Student: How does a binder grip a surface where greasy side chains lie among charged ones? My target is the Peptidase M15A C-terminal domain-containing protein, and the binder is a 63-residue minibinder.

Target: MKEFFADSELACTCCGLVHMHPETRARLNVARELAGIPFILTSACRCERHNAEVGGAQDSAHLASSTREAHAVDIRVRNSRERFLVLGGLIAAGFTRIGVAKDFIHADDDPDKDPRVAWLYPARGRA

Starting binder: MSESERETLMLEREFIDKLADFIDYLSRNPPPNSPRAIRMLVEIDRILDELFERGDYSALRPQ

Structure prediction before any mutation:
């Protein structure tokens, strides 16, 4: 399998924890390959402290710990072209849950949540 | 609710429905670059352009 992302790109920004589900990580690589452009991750693994600090839900798909695997990434999109390619790649790779903001896309395959779900982030909201 | 806010809400609902349909369609493992897949994504992209121009769109229920 082609690997496009270093552990440091997936790590929690506050503590360096990397614990992403292997299937999610593989799916991200497929999405990157299908999209055909570099992905800049603005979020991936979040420890409990970091998740709380950024206002993430207690059941966030980003949450990781020694016993919990993250299932989510946020990918920066800077224009319509990046949005189109990233969105197409993520969905074609089989991510089941997609949230779209003006400047990023959230994707997850969290098995504890309903699949085939889409949402729009608010104009001034946080991820 | 103003007329503009109602129109924006209708576009938000259309976006959510069409994106969920696209996720479902591709989950059945068709060619992702087929004419149908591309048309679905182009339509979603057009709705997103309009929503982002409006600026009064709201957060819809995240899952």
């Amino acid at each position: 399998m082609k690997e496009f992302f270093a552990d440091s790109e997936l790590a929690c920004t506050c503590c360096g924890l990397v614990h992403m589900h292997p299937e999610t990580r593989a799916r991200l690589n497929v999405a990157r390959e299908l999209a055909g452009i570099p992905f800049i991750l603005t979020s991936a693994c979040r420890c409990e402290r970091h998740n709380a600090e950024v206002g993430g839900a207690q059941d966030s798909a980003h949450l990781a710990s020694s016993t919990r695997e993250a299932h989510a990434v946020d990918i920066r999109v800077r224009n319509s072209r990046e949005r189109f390619l990233v969105l197409g790649g993520l969905i074609a790779a089989g991510f089941t849950r997609i949230g779209v903001a003006k400047d990023f896309i959230h994707a997850d395959d969290d098995p504890d949540k309903d699949p085939r779900v889409a949402w729009l982030y608010p104009a001034r909201g946080r991820a | 609710m103003s007329e503009s806010e109602r129109e924006t809400l209708m576009l938000e609902r259309e976006f959510i429905d069409k994106l969920a349909d696209f996720i479902d369609y591709l989950s059945r493992n068709p060619p992702p670059n087929s004419p149908r897949a591309i048309r679905m994504l182009v339509e979603i992209d057009r709705i997103l352009d309009e929503l982002f121009e409006r600026g009064d769109y709201s957060a819809l229920r995240p899952q």

Tutor: It has to bury nonpolar surface without stranding charges away from water. The structures and outcomes we discuss are computed, so treat them as plausible but untested predictions.

Student: The first mutant has E12→D and L41→S. Binder E12 rests on target L120, and binder L41 on target F84 and L87. Is this an upgrade?

Tutor: No, it's a large predicted downgrade, with no reliable bound structure. Both side chains shrink, and serine probably covers that hydrophobic patch poorly.

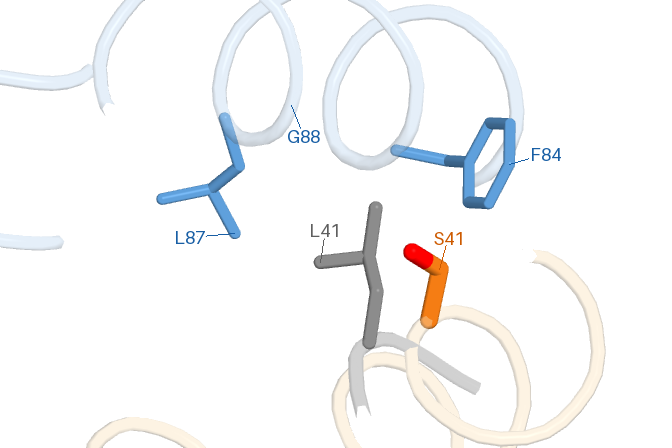
L41→S near target F84, L87 and G88, with the old side chain gray, the new one orange and target residues blue. Here and below, any dashes link polar atoms that lie close in one sampled model; the discussion ignores those that don't recur across predictions.

Student: Next come I16→V and L19→Y. I16 grazes target A118 and W119, while L19 sits against target I98 and A118. Is the effect positive, negative or null?

Tutor: Strongly negative, in the model. Y19 adds contacts, including a hydrogen bond to the target's V117 backbone, but binder E12, F15 and I23 each lose a partner. The bigger ring may displace its helix.

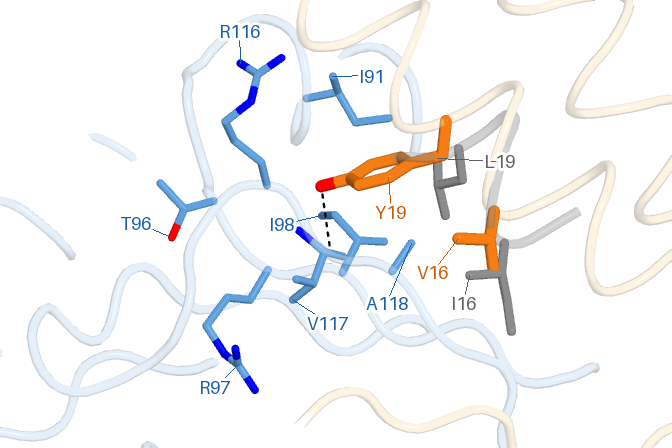
L19→Y and I16→V, with target I91, I98, R116, V117 and A118.

Student: Good or bad for binding: L26→W with L41→M? L26 lies on target I91 and A92, and L41 on target F84 and L87.

Tutor: Bad, by prediction. Both keep their partners, and M41 also reaches target G88, so the contacts don't explain the loss.

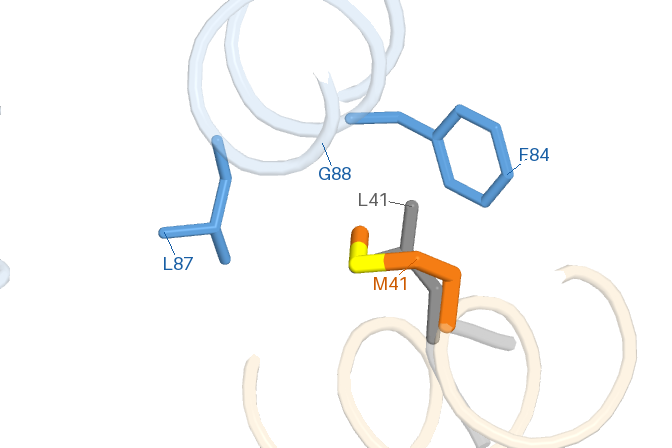
L41→M beside target F84, L87 and G88.

Student: What do D24→R and L26→K do to affinity? D24 forms a salt bridge with target R116, near L26's place on target I91 and A92.

Tutor: They sharply reduce predicted affinity, leaving the binder's placement uncertain. Arginine would face a like charge, and lysine would bring charge onto a nonpolar patch. Either could be responsible.

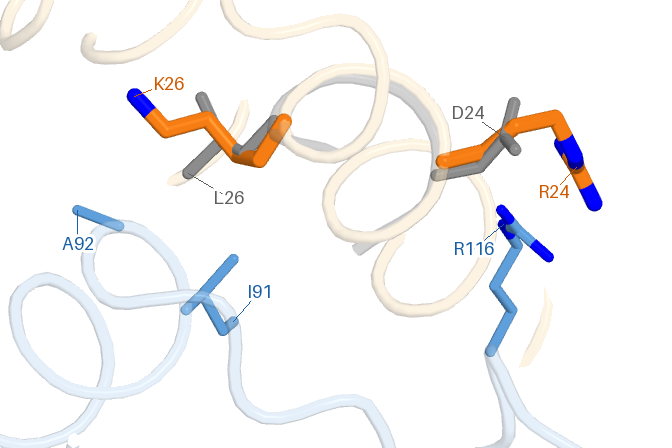
L26→K and D24→R, with target I91, A92 and R116.

Student: Do I16→V and L26→M push affinity up or down? I16 only brushes target A118 and W119, while L26 covers target I91 and A92.

Tutor: Up, the model says, so this becomes the running best and both substitutions carry forward. The partners are unchanged. Flexible methionine may settle better on that patch, but the substitutions share the credit.

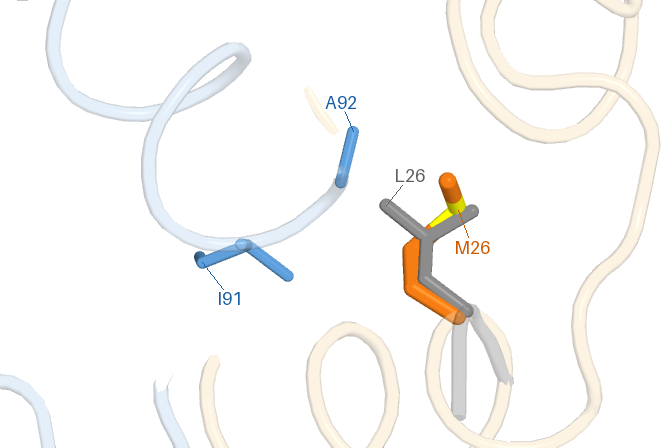
L26→M against target I91 and A92.

Student: What's your verdict on F15→K with D24→M? F15 contacts target V100 and L120, and D24 pairs with target R116.

Tutor: A major hindrance, as predicted, and no dependable complex emerges. The likely costs are a charge where an aromatic ring was buried and a missing salt bridge.

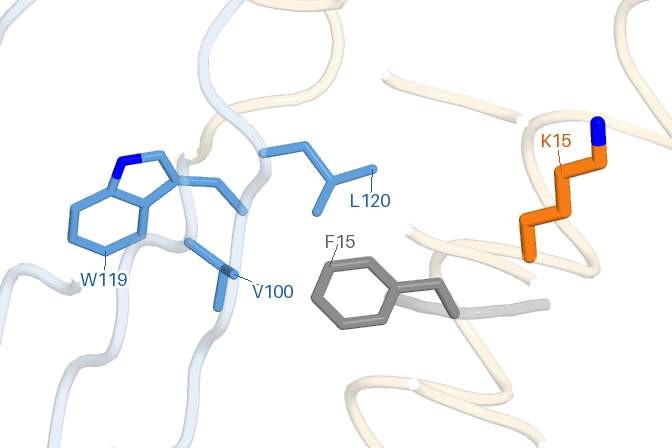
F15→K near target V100, W119 and L120.

Student: Are L48→T and F52→Y an upgrade over the running best? L48 touches target R83 and V100, and F52 touches target R83, A101, K102 and L120.

Tutor: No, a steep computed downgrade, without a trustworthy docking position. Both add hydroxyls, which are costly to bury unpaired, and threonine also suits a helix less well than leucine.

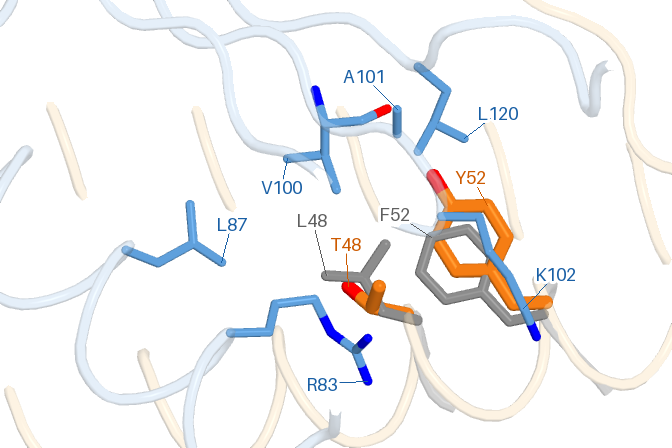
F52→Y and L48→T, with target R83, V100, A101, K102 and L120.

Student: Take I23→Y and L48→M. I23 nestles among target I91, T96, I98 and R116, while L48 meets target R83 and V100. Positive, negative or null?

Tutor: The prediction is heavily negative. Y23 keeps those neighbors and M48 adds target L87, yet binder E12, F15 and L19 lose contacts. Tyrosine may wedge the first helix away.

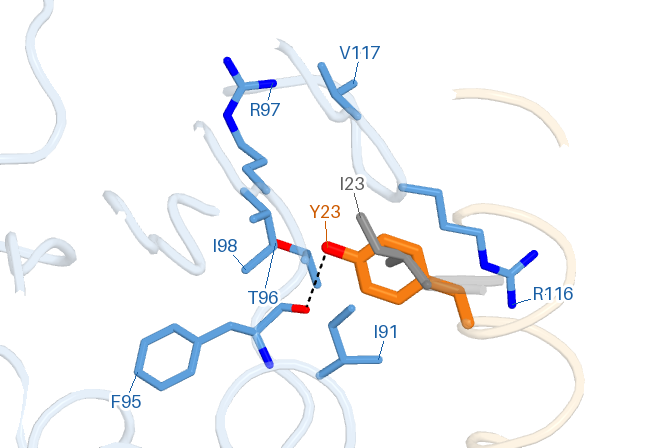
I23→Y among target I91, T96, I98 and R116.

Student: And E12→D with I23→A, good or bad? E12 leans on target L120, and I23 occupies that same four-residue pocket.

Tutor: Very bad for modelled binding. D12 hardly reaches target L120, A23 retains only target I91, and binder S27 loses its hydrogen bond to target R116. Alanine probably leaves the pocket underfilled.

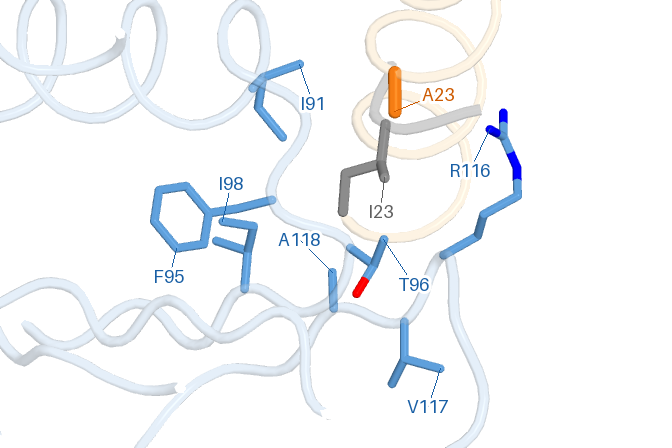
I23→A, with target I91, T96, I98 and R116.

Student: What do D24→E and G55→Q do? D24 bridges to target R116, and G55, in the binder's loop, scarcely meets target A123.

Tutor: They raise predicted affinity, and both join the running best. E24 keeps the bridge, while Q55 lies against target A123 and hydrogen-bonds to target R126. Binder E12 gains a salt bridge to that arginine, and binder D56 a backbone hydrogen bond to target R124. Securing this target loop plausibly outweighs some packing lost by binder F52 and Y57.

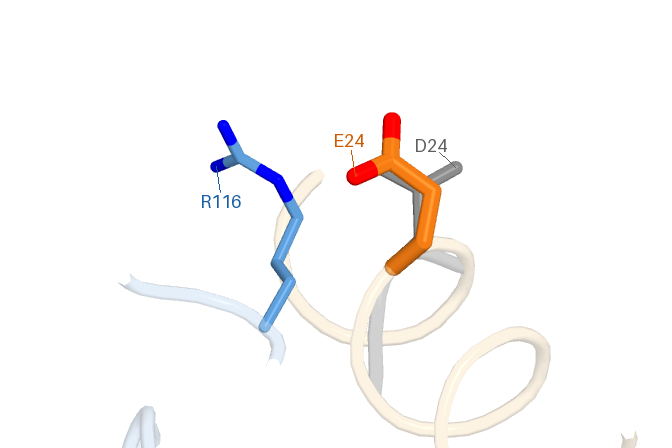
D24→E beside target R116.

Student: Up or down with I23→E and V42→W? I23 sits by target I91, T96, I98 and R116, and V42 rests on target F84.

Tutor: Far down, computationally. E23 loses target T96 and I98, and W42 only skims target F84. The pocket may be too greasy for a carboxylate, despite the nearby arginine.

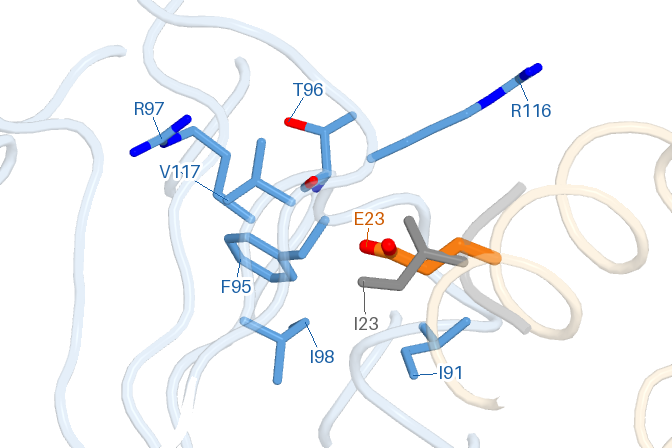
I23→E, with target I91, T96, I98 and R116.

Student: Help or hindrance: F22→A with S58→A? F22 touches target I91, and S58 makes a backbone hydrogen bond with target R124.

Tutor: A large predicted hindrance. A22 still reaches target I91, but A58 has no lasting contact, and binder E12 and Q55 let go of target R126. A loosened loop or the missing ring could explain it.

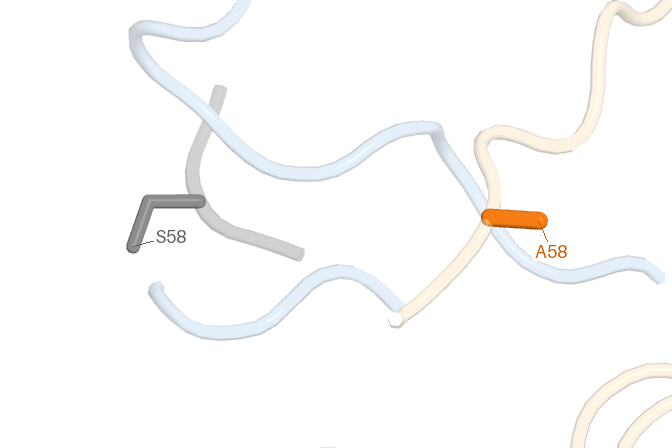
S58→A, with the old binder laid onto the new pose and no target residue close enough to draw.

Student: Is V16→I with E24→Q an upgrade? V16 now contacts target W119, and E24 pairs with target R116.

Tutor: No, it's a sideways move in the model, so the running best stands. I16 touches the target lightly, and Q24 hydrogen-bonds to target R116. A neutral polar partner apparently can serve there.

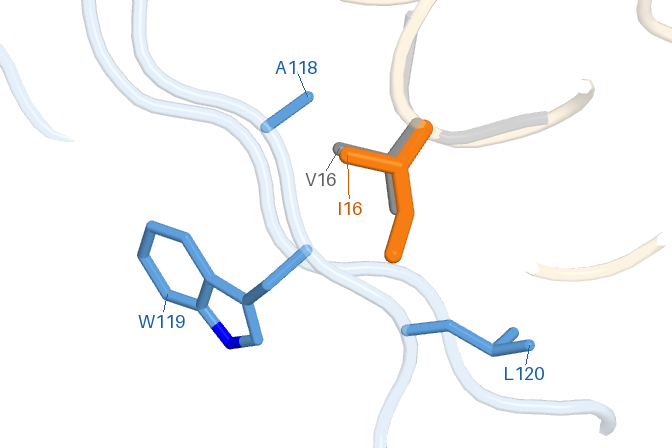
V16→I near target A118, W119 and L120.

Student: What about E12→Q and M26→W? E12 touches target L120 and bridges to target R126, while M26 covers target I91 and A92. Positive, negative or null?

Tutor: Severely negative, by prediction, with no convincing bound arrangement. Glutamine cannot form the salt bridge, and tryptophan, now in a second losing mutant, may be too bulky.

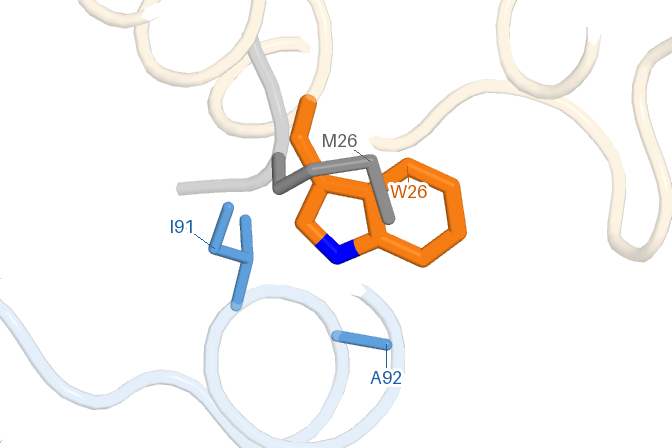
M26→W beside target I91 and A92.

Student: Good or bad: E24→D with S58→T? E24 holds target R116, and S58 bonds to target R124.

Tutor: Neither, as computed, and neither substitution is kept. Both interactions survive, and T58 also touches target D103. Preserving the chemistry seems to be enough.

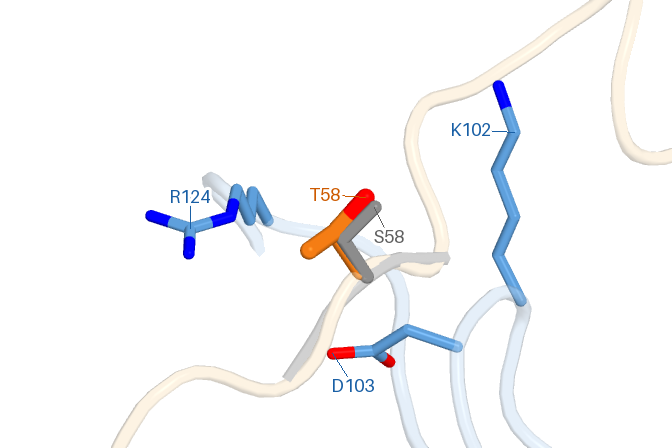
S58→T, with target K102, D103 and R124.

Student: What do F15→Y and Q63→Y do? F15 lies on target V100 and L120. Q63 hydrogen-bonds to target R46 and touches target F104.

Tutor: They reduce expected affinity. Y15 gains a hydrogen bond to the target's W119 backbone, but Y63 gives up both partners and just brushes target V54. The loss at the tail may outweigh the new bond.

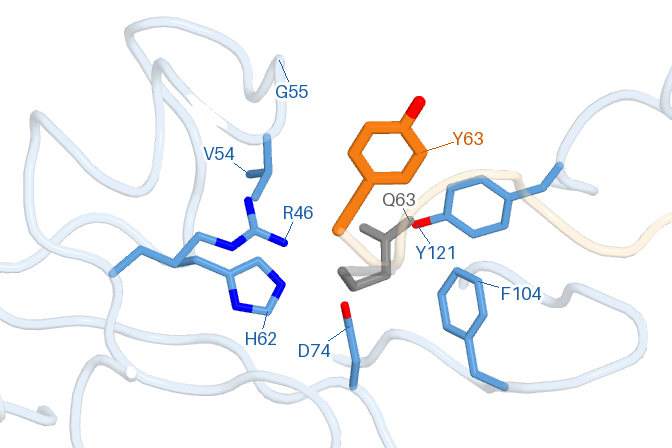
Q63→Y near target R46, V54 and F104, with the old binder laid onto the new pose.

Student: Up or down for L51→A and F52→Y? L51 has only a glancing contact with target L120, while F52 presses on target R83 and K102.

Tutor: Steeply down, the model suggests, and it cannot place the binder with confidence. Both mutants with Y52 fare this way, which casts suspicion on the hydroxyl, though L51 may also brace the binder's fold.

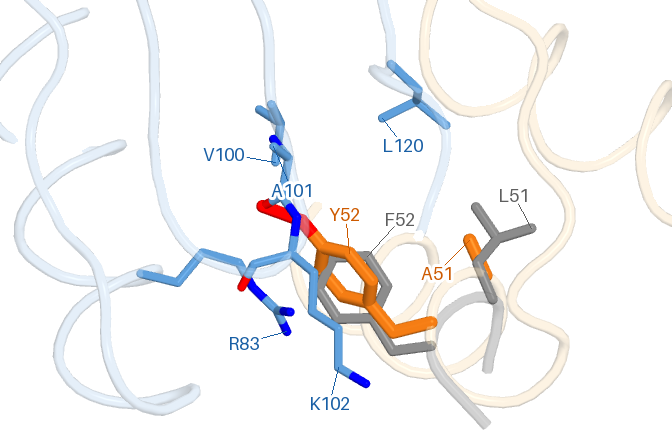
F52→Y and L51→A, with target R83, V100, K102 and L120.

Student: What's your verdict on I44→T with Y57→S? I44 grazes target L87. Y57 contacts target L120 and A123, and shares a backbone hydrogen bond with target K102.

Tutor: A serious hindrance to predicted binding. T44 still grazes target L87, but S57 has no steady contact, and binder Q55 and D56 lose hydrogen bonds to target R126 and R124. The ring probably helps position the binder's loop.

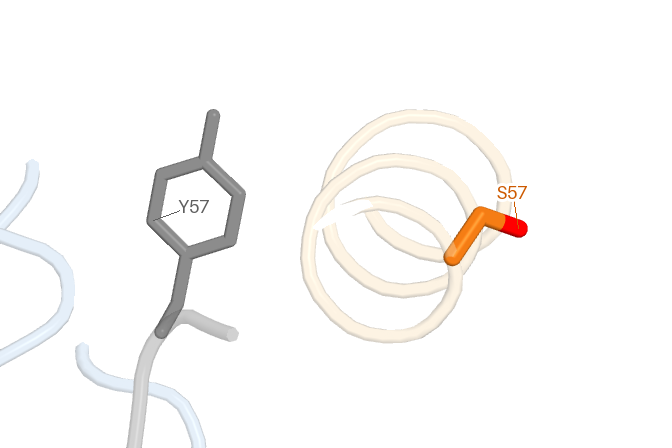
Y57→S, with the old binder laid onto the new pose and no target residue near enough to show.

Student: Which design comes out best overall?

Tutor: The one carrying I16→V, D24→E, L26→M and G55→Q. It is predicted to bind far better than the start, with a confidently modelled interface.

Final binder: MSESERETLMLEREFVDKLADFIEYMSRNPPPNSPRAIRMLVEIDRILDELFERQDYSALRPQ

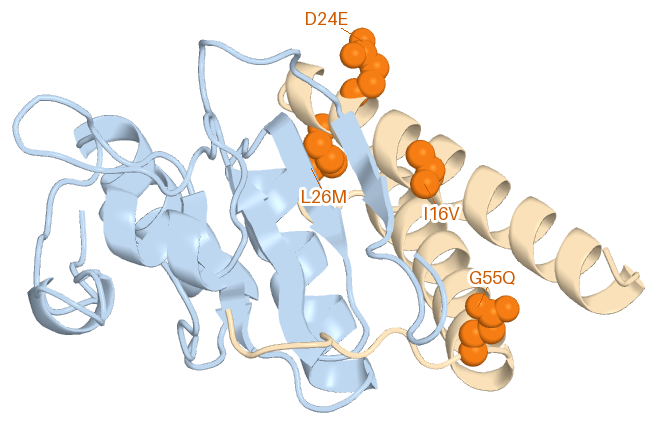
The whole final complex, with the target pale blue, the binder pale orange and side chains that differ from the start as orange spheres.

Student: So what does this target want from a binder?

Tutor: The predictions favor a closely fitted nonpolar core, though paired substitutions make each assignment an inference. Binder F15, L19, F22, I23 and M26 cover target I91, A92, I98, V100 and L120, while binder L41, V42, L48 and F52 cover the region around target R83, F84 and L87.

Around that core, they favor polar partners for the target's arginines: binder D45 and D49 for R83, an acid or glutamine at binder position 24 for R116, and binder E12 and Q55 for R126. In the binder's tail, they favor aromatic Y57, serine or threonine at 58, and Q63.

They disfavor charges at binder positions 15, 23 and 26, larger rings at 19, 23, 26 and 52, and shrinking the core side chains. Extra contacts alone do not promise better predicted binding.